# Side-chain changes in a minibinder against a YraN family protein

The target was a YraN family protein from Chitinophagaceae, and the sequence used may represent one domain of it. The site comprised a helical surface running from F6 to N21, a strand from H25 to R29, and the loop residues Y24 and N30.

Target sequence: MQQSPFTEEKVELCVLNWLANSGYHLIRRNWQHCQDNVDIIATRANRLHFIGITTKKYPDTGLSCQGMTRKKILSILQASQQYLKCNPQWKEAVVDVLTVTLIREEPADCVLTRNIQMTY

Starting binder, 69 residues: QLDLEGKEYELYKLKFSNYYFALVKLKDEDGEEYVYIYANGPFLWISEEYFKEFLEKYKKRIEIIKIKN

The predicted pose of the binder on its target:
């Protein structure tokens, strides 16, 4: 994350609060396997979620973070496959994207985009 | 919400940045330990792995104060 240390802390608090209010159990944060990384591994309603985090600055100046890149989504998918191999109690997992909106470096809103899919 | 009635637990206050968290370590009747963190909402269950990583990542910016024995 290319933000100041104080912004990173505030985003972490926002993410933790969002997870709590949304009924998740938090398993891992910033889980890495080889060169792949997933921001959040969590469960909700007996379903495993791999959640990528992206930030969006408001007002959008065109220089802020955009949506999730293809490379990052692929990295999450590859990491998720490895996690499922090591945790066979989970039959399937869902990949989601959590967008954190920043106003003057303050997290203001968290919006989940569910079930991100890569089409062939 | 977290239900603490009739259960043994430890309560801590974590100061992190300009915010305070409540941390509850709960032990059920089978001896299983659970860690919950409260940050402006309902309590969040967190894995022990995440808890250890969180403390290590922020160890220079966290102050932990035990409230209940």
């Amino acid at each position: 994350m290319q933000q100041s240390p104080f912004t990173e802390e505030k985003v972490e608090l926002c993410v933790l609060n969002w997870l709590a209010n949304s009924g998740y159990h938090l398993i891992r944060r910033n889980w890495q396997h080889c060169q792949d990384n997933v921001d959040i591994i969590a469960t909700r309603a007996n379903r495993l979620h791999f959640i990528g985090i992206t930030t969006k600055k408001y007002p959008d100046t065109g220089l802020s973070c955009q949506g999730m890149t293809r490379k990052k989504i692929l990295s999450i998918l590859q990491a998720s496959q490895q996690y499922l191999k090591c945790n066979p109690q989970w039959k399937e997992a869902v990949v989601d994207v959590l967008t954190v909106t920043l106003i003057r470096e303050e997290p203001a809103d968290c919006v989940l985009t569910r079930n991100i899919q890569m089409t062939y | 919400q977290l239900d603490l009635e009739g259960k043994e637990y430890e309560l801590y206050k974590l100061k992190f940045s300009n915010y305070y968290f409540a941390l509850v370590k709960l032990k059920d009747e089978d001896g299983e330990e659970y860690v919950y963190i409260y940050a402006n909402g309902p309590f969040l269950w967190i894995s022990e792995e995440y808890f250890k990583e969180f403390l290590e990542k922020y160890k220079k910016r966290i102050e932990i104060i035990k409230i209940k024995n």

All structures and effects on binding came from prediction, so they are presumably reasonable estimates but are not measurements. Each trial was compared with the parent sequence, meaning the best design up to that point.

## The binder's central loop and helix

Trial 1 combined L to Y at position 44 with K to F at position 57, and ranked far worse. In the parent, binder loop residue L44 lay against target L16, L19, A20 and L26, while helical K57 formed a salt bridge with target E8. The variant could not be placed reliably, and either crowding by tyrosine or loss of the positive charge might have been responsible.

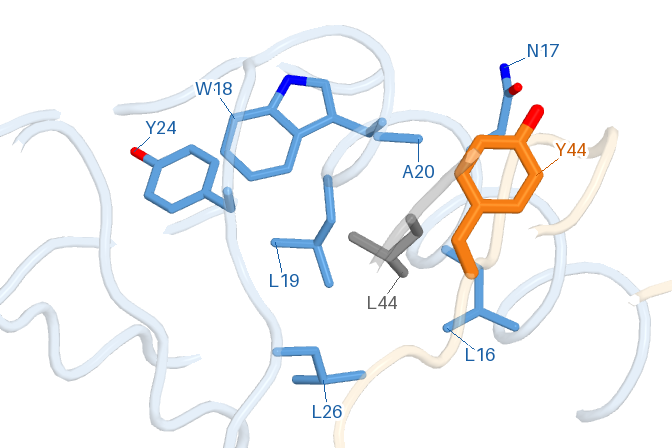
L to Y at position 44, overlaid on the parent's pose near target L16, L19, A20 and L26, with the old side chain gray, the new one orange and target residues blue. Dashes in these pictures mark polar contacts in a single prediction; a bond that most other predictions lack is treated as absent in the text.

In trial 2, E to Q at position 53 gave a design expected to be a weaker binder. E53, on the binder's helix, had formed a salt bridge with target R28. Glutamine has a similar shape without the charge, suggesting that the charge mattered, although the variant's pose was too uncertain to confirm this.

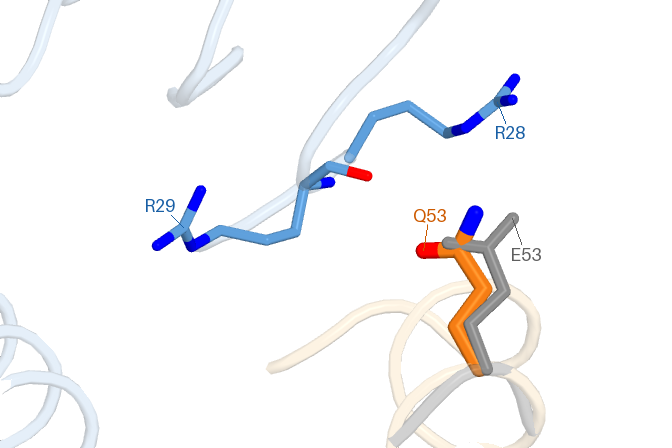
E to Q at position 53, with target R28 and R29.

Trial 3, E to I at the same position, ranked far worse and also yielded no dependable pose. Isoleucine can neither pair with target R28 nor hydrogen-bond to it, and its branched shape may have suited the helix less well.

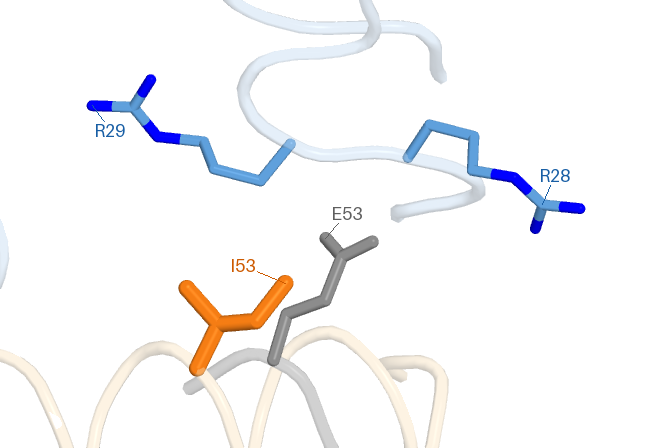
E to I at position 53, with target R28 and R29.

With F to M at position 54, trial 4 was predicted to bind more weakly. Binder F54 had only grazed target E12 and L16, and the variant's placement was uncertain. So little contact hardly explained the loss; the ring may instead have supported the binder's own helix.

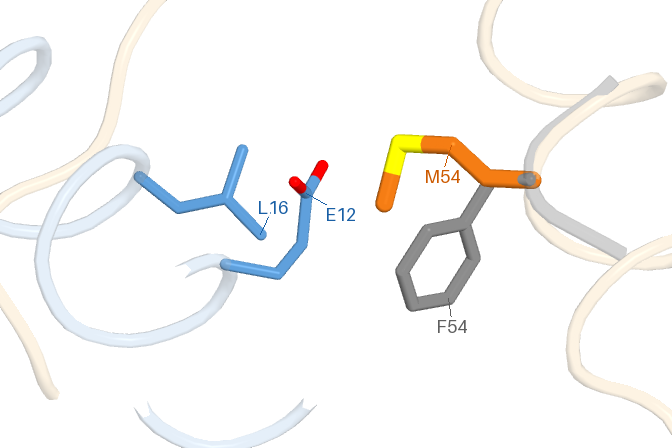
F to M at position 54, overlaid on the parent's pose near target E12 and L16.

Trial 5 paired G to H at position 41 with K to R at position 57 and ranked far worse, with no trustworthy complex. Binder G41 had made marginal contact with target N17 and N21. Histidine might have strained that loop, whereas arginine retained the charge needed to pair with target E8, but the two effects were not separated.

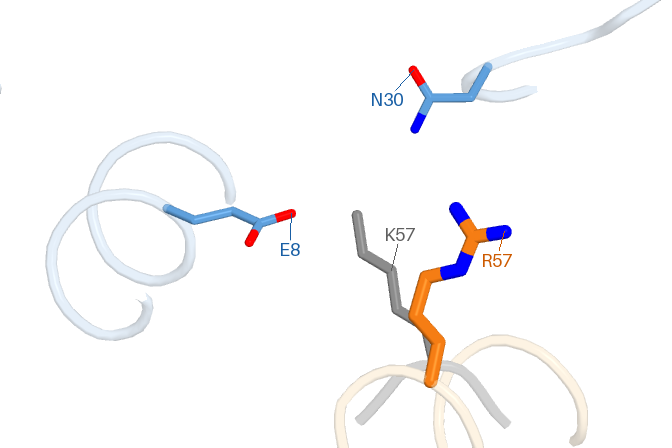
K to R at position 57, overlaid on the parent's pose near target E8 and N30.

## Contacts along the target's helix and strand

Trial 6 introduced L to I at position 14 and A to I at position 39, and was expected to be a stronger binder. Binder strand residue L14 had lacked a consistent target contact, but I14 reached target L13. In the loop, A39 had merely brushed target N17, whereas I39 rested against target L13 and L16 and made a backbone hydrogen bond to N17.

Better coverage of these leucines plausibly outweighed the loss of binder E53's and K57's salt bridges and of binder Y58's contact with target E12. Neither change was tested alone, and both were carried forward.

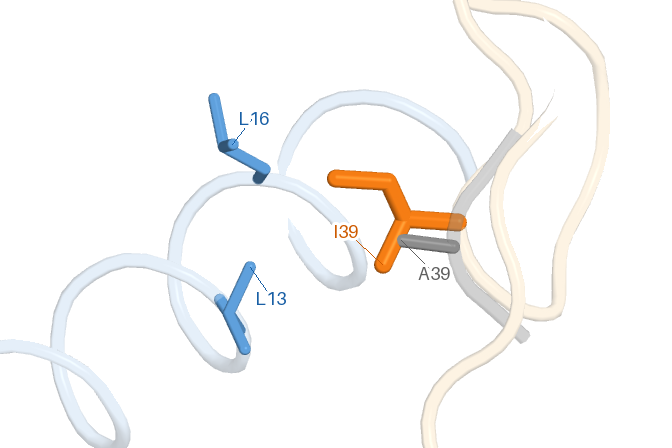
A to I at position 39, with target L13 and L16.

Trial 7, L to R at position 44 with E to D at position 53, ranked far worse than this new parent. No reliable pose emerged. Arginine put a charge where binder L44 had met nonpolar target residues, a likely mismatch. Binder E53 now only skimmed target R29, but its shortening could also have contributed.

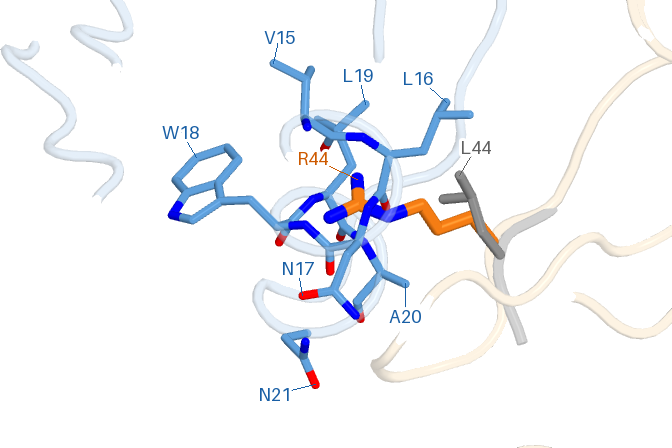
L to R at position 44, overlaid on the parent's pose near target L16, L19 and A20.

S to A at position 17 and I to L at position 46, in trial 8, were together predicted to bind much more weakly. In the binder's loops, S17 had lightly contacted target L13, and I46 had leaned on target L26. Both changes were chemically modest, and without a credible pose it was unclear whether the lost hydroxyl or the altered branching mattered more.

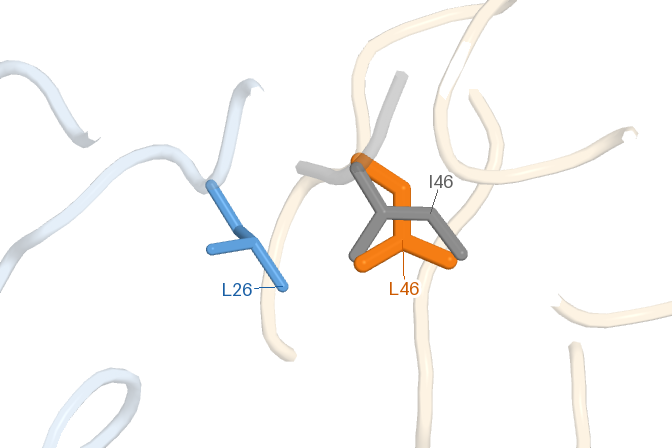
I to L at position 46, with target L26.

Trial 9 tested L to Y at position 44 alone and ranked far worse, again without a reliable placement. This change was therefore sufficient to disrupt the predicted complex. The surface formed by target L16, L19, A20 and L26 apparently accommodated leucine better than a larger ring bearing a hydroxyl.

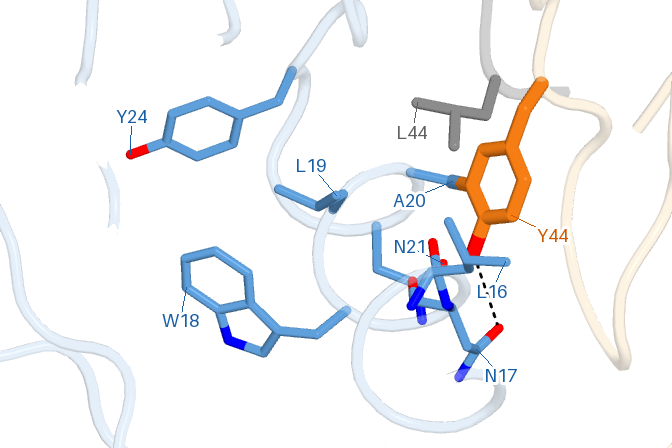
L to Y at position 44, with target L16, L19, A20 and neighbouring residues.

In trial 10, Y to N at position 19 was predicted to bind much more tightly. On the binder's second strand, Y19 had contacted target L13 and N17; asparagine retained only L13. Binder S17 gained contact with target E9, binder F21 with target L13, and binder K57 recovered its salt bridge to target E8. Meanwhile, binder I14 left target L13, and binder F16 left target F6 and K10.

The smaller side chain may have let the binder settle differently against the helix. This change joined the parent sequence.

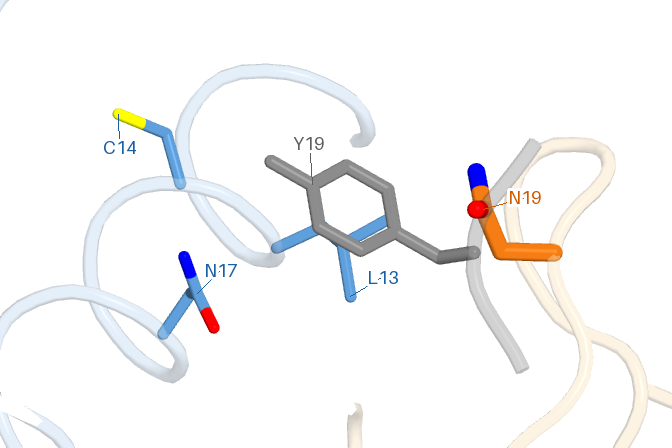
Y to N at position 19, with target L13, C14 and N17.

Trial 11 combined P to S at position 42 with W to R at position 45, and ranked far worse. Binder P42 had sat against target A20 and N21; serine kept the A20 contact and hydrogen-bonded to N21. Binder W45 had touched target H25 and L26; arginine kept H25 and the backbone hydrogen bond to L26, but no longer packed against that leucine.

Elsewhere, binder N40 gained a hydrogen bond to target N17 and binder L44 gained contact with target L26. However, binder S17, Y58 and R61 all lost their packing against target E9, suggesting a shift across the interface.

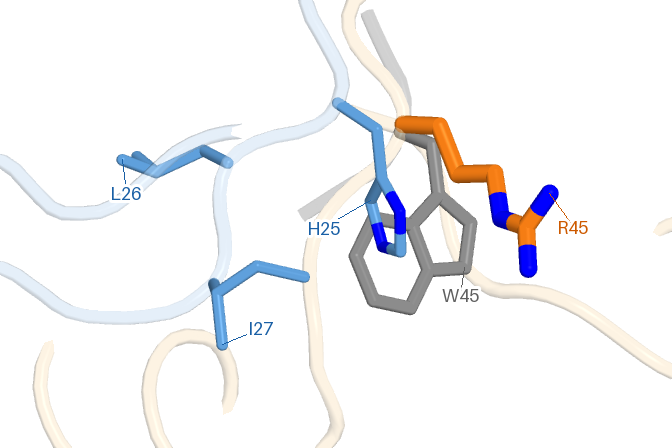
W to R at position 45, with target H25, L26 and I27.

W to R at position 45 by itself, in trial 12, ranked about the same as the parent and was not retained. Arginine again preserved the target H25 contact and the backbone bond to L26, which does not require a particular side chain. The preceding loss thus probably arose from serine at position 42, alone or in combination, perhaps because proline had held the loop in shape.

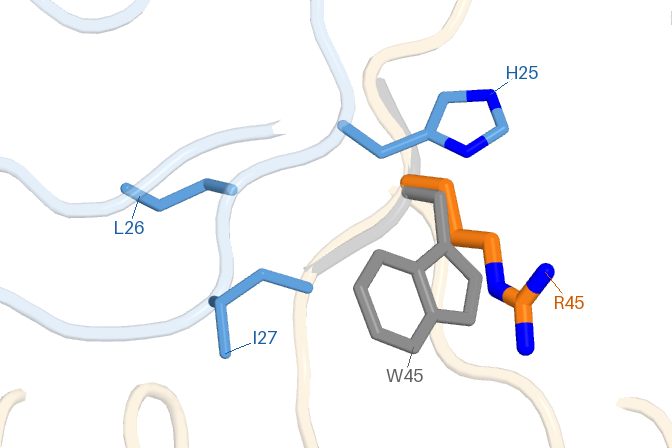
W to R at position 45 as a single change, with target H25, L26 and I27.

## The binder's strands and loops

Trial 13, Y to S at position 20 with K to D at position 60, ranked better, and both changes were kept. Neither the strand position nor the loop position had a persistent target contact before or after. The contacts therefore did not explain the gain, which may have reflected the binder's own conformation or charge.

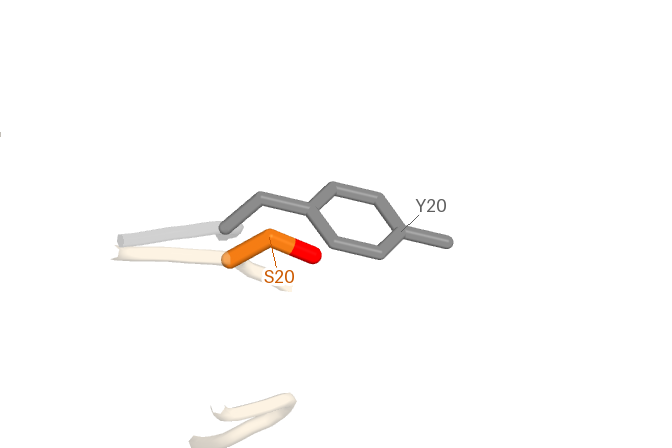
Y to S at position 20, with no target residue close enough to be drawn.

Trial 14 made F to M at position 16 and R to V at position 61, and was expected to be a much weaker binder. Binder F16 had lain against target E9 and E12, whereas methionine met E9 and L13. Binder R61 had contacted target F6 and E9 and formed a salt bridge with the latter; valine made no lasting contact. Binder S17 exchanged packing against target E9 for a hydrogen bond, evidently insufficient compensation for the pair of changes.

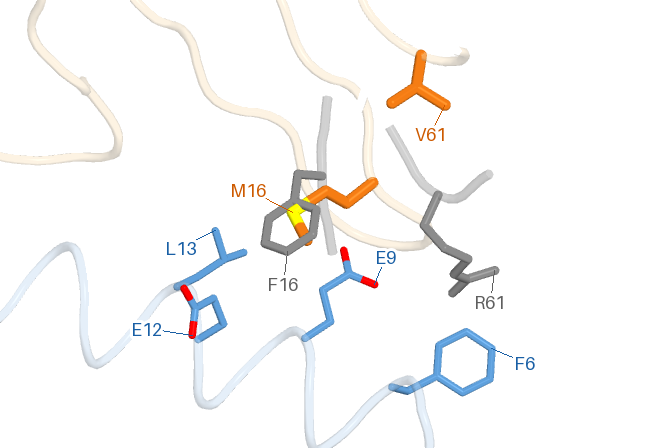
F to M at position 16 and R to V at position 61, with target F6, E9, E12 and L13.

R to I at position 61 alone, in trial 15, was predicted to bind more weakly. Isoleucine still touched target E9 but lost the salt bridge and the contact with target F6. Binder F16 also lost contact with target E12, and binder I39 with target L13. Arginine's combination of reach and charge appeared to suit this acidic part of the helix.

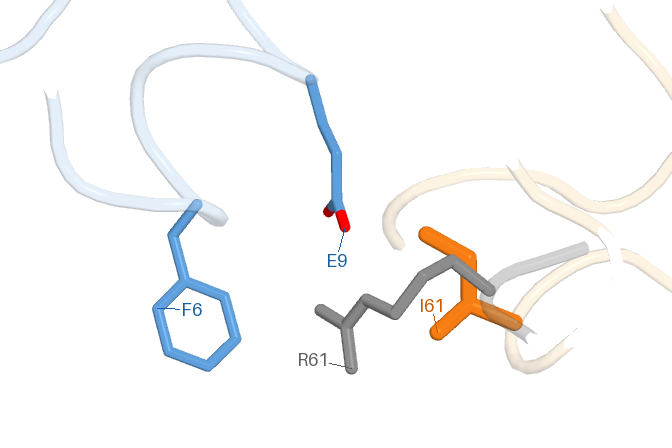
R to I at position 61, with target F6 and E9.

Trial 16 combined F to L at position 16 with R to Y at position 61 and ranked worse. Leucine retained target E9 but not E12, and tyrosine had no stable target contact. Binder Y50 lost its hydrogen bond to target E12 and its contact with L16, while binder S17 moved from target E9 to F6. New interactions of binder N40 with target N17 and binder L44 with target L26 did not offset these losses. The result was consistent with a preference for arginine at position 61, though position 16 may have contributed.

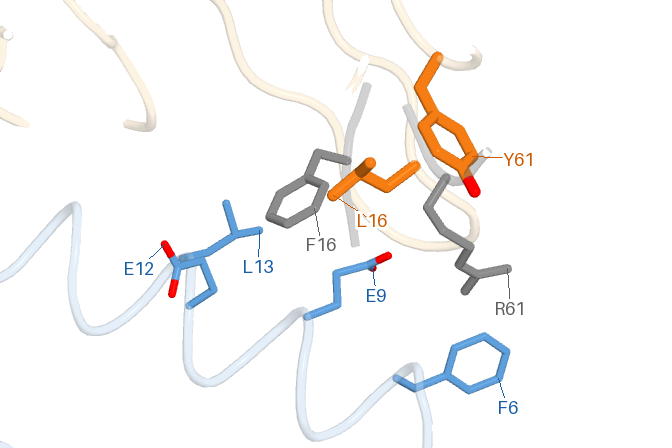
F to L at position 16 and R to Y at position 61, with target F6, E9, E12 and L13.

In trial 17, I to H at position 39 with L to Y at position 44 ranked far worse, and no convincing pose was found. Binder I39 had covered target L13, L16 and N17, and binder L44 had covered target L16, L19 and A20. Histidine was plausibly too polar for the leucines, but tyrosine at position 44 had already been damaging alone, so histidine's share remained unknown.

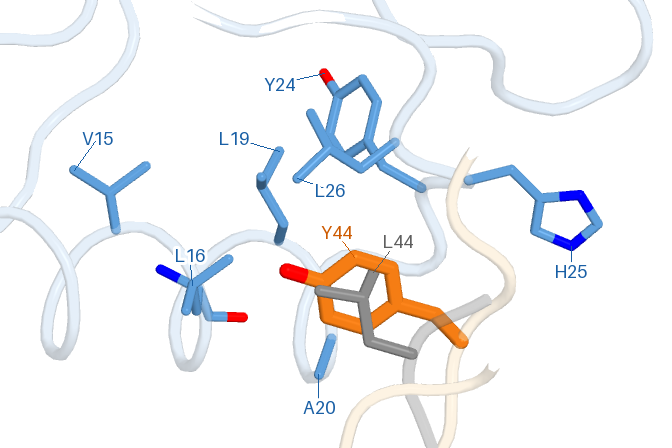
L to Y at position 44, overlaid on the parent's pose near target L16, L19, A20 and L26.

## The interface as a whole

The best design came from trial 13 and carried I14, N19, S20, I39 and D60. It ranked far better than the starting binder, and its interface was predicted with confidence.

Final sequence: QLDLEGKEYELYKIKFSNNSFALVKLKDEDGEEYVYIYINGPFLWISEEYFKEFLEKYKDRIEIIKIKN

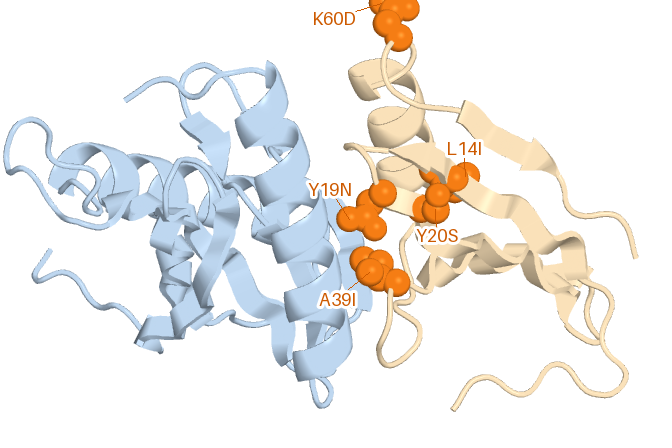
The final complex, with the target pale blue, the binder pale orange and side chains that differ from the start as orange spheres.

The predictions favored aliphatic side chains over the target's nonpolar helical surface: binder L44 against L16, L19 and A20, and binder I39, introduced together with I14, against L13 and L16. They also favored asparagine over tyrosine at binder position 19 and, by inference, proline at position 42. Along the target's strand, binder positions 45 and 47 made backbone hydrogen bonds to L26, with arginine tolerated at 45.

Around this centre, the predictions favored complementary charges. Binder R61 paired with target E9 and binder E53 with target R28. Binder K57 paired with target E8 and binder Y50 hydrogen-bonded to target E12, although neither position was changed on its own. The changes to avoid, on these predictions, were tyrosine and probably arginine at position 44, neutral replacements at 53 or 61, and methionine in place of phenylalanine at 54.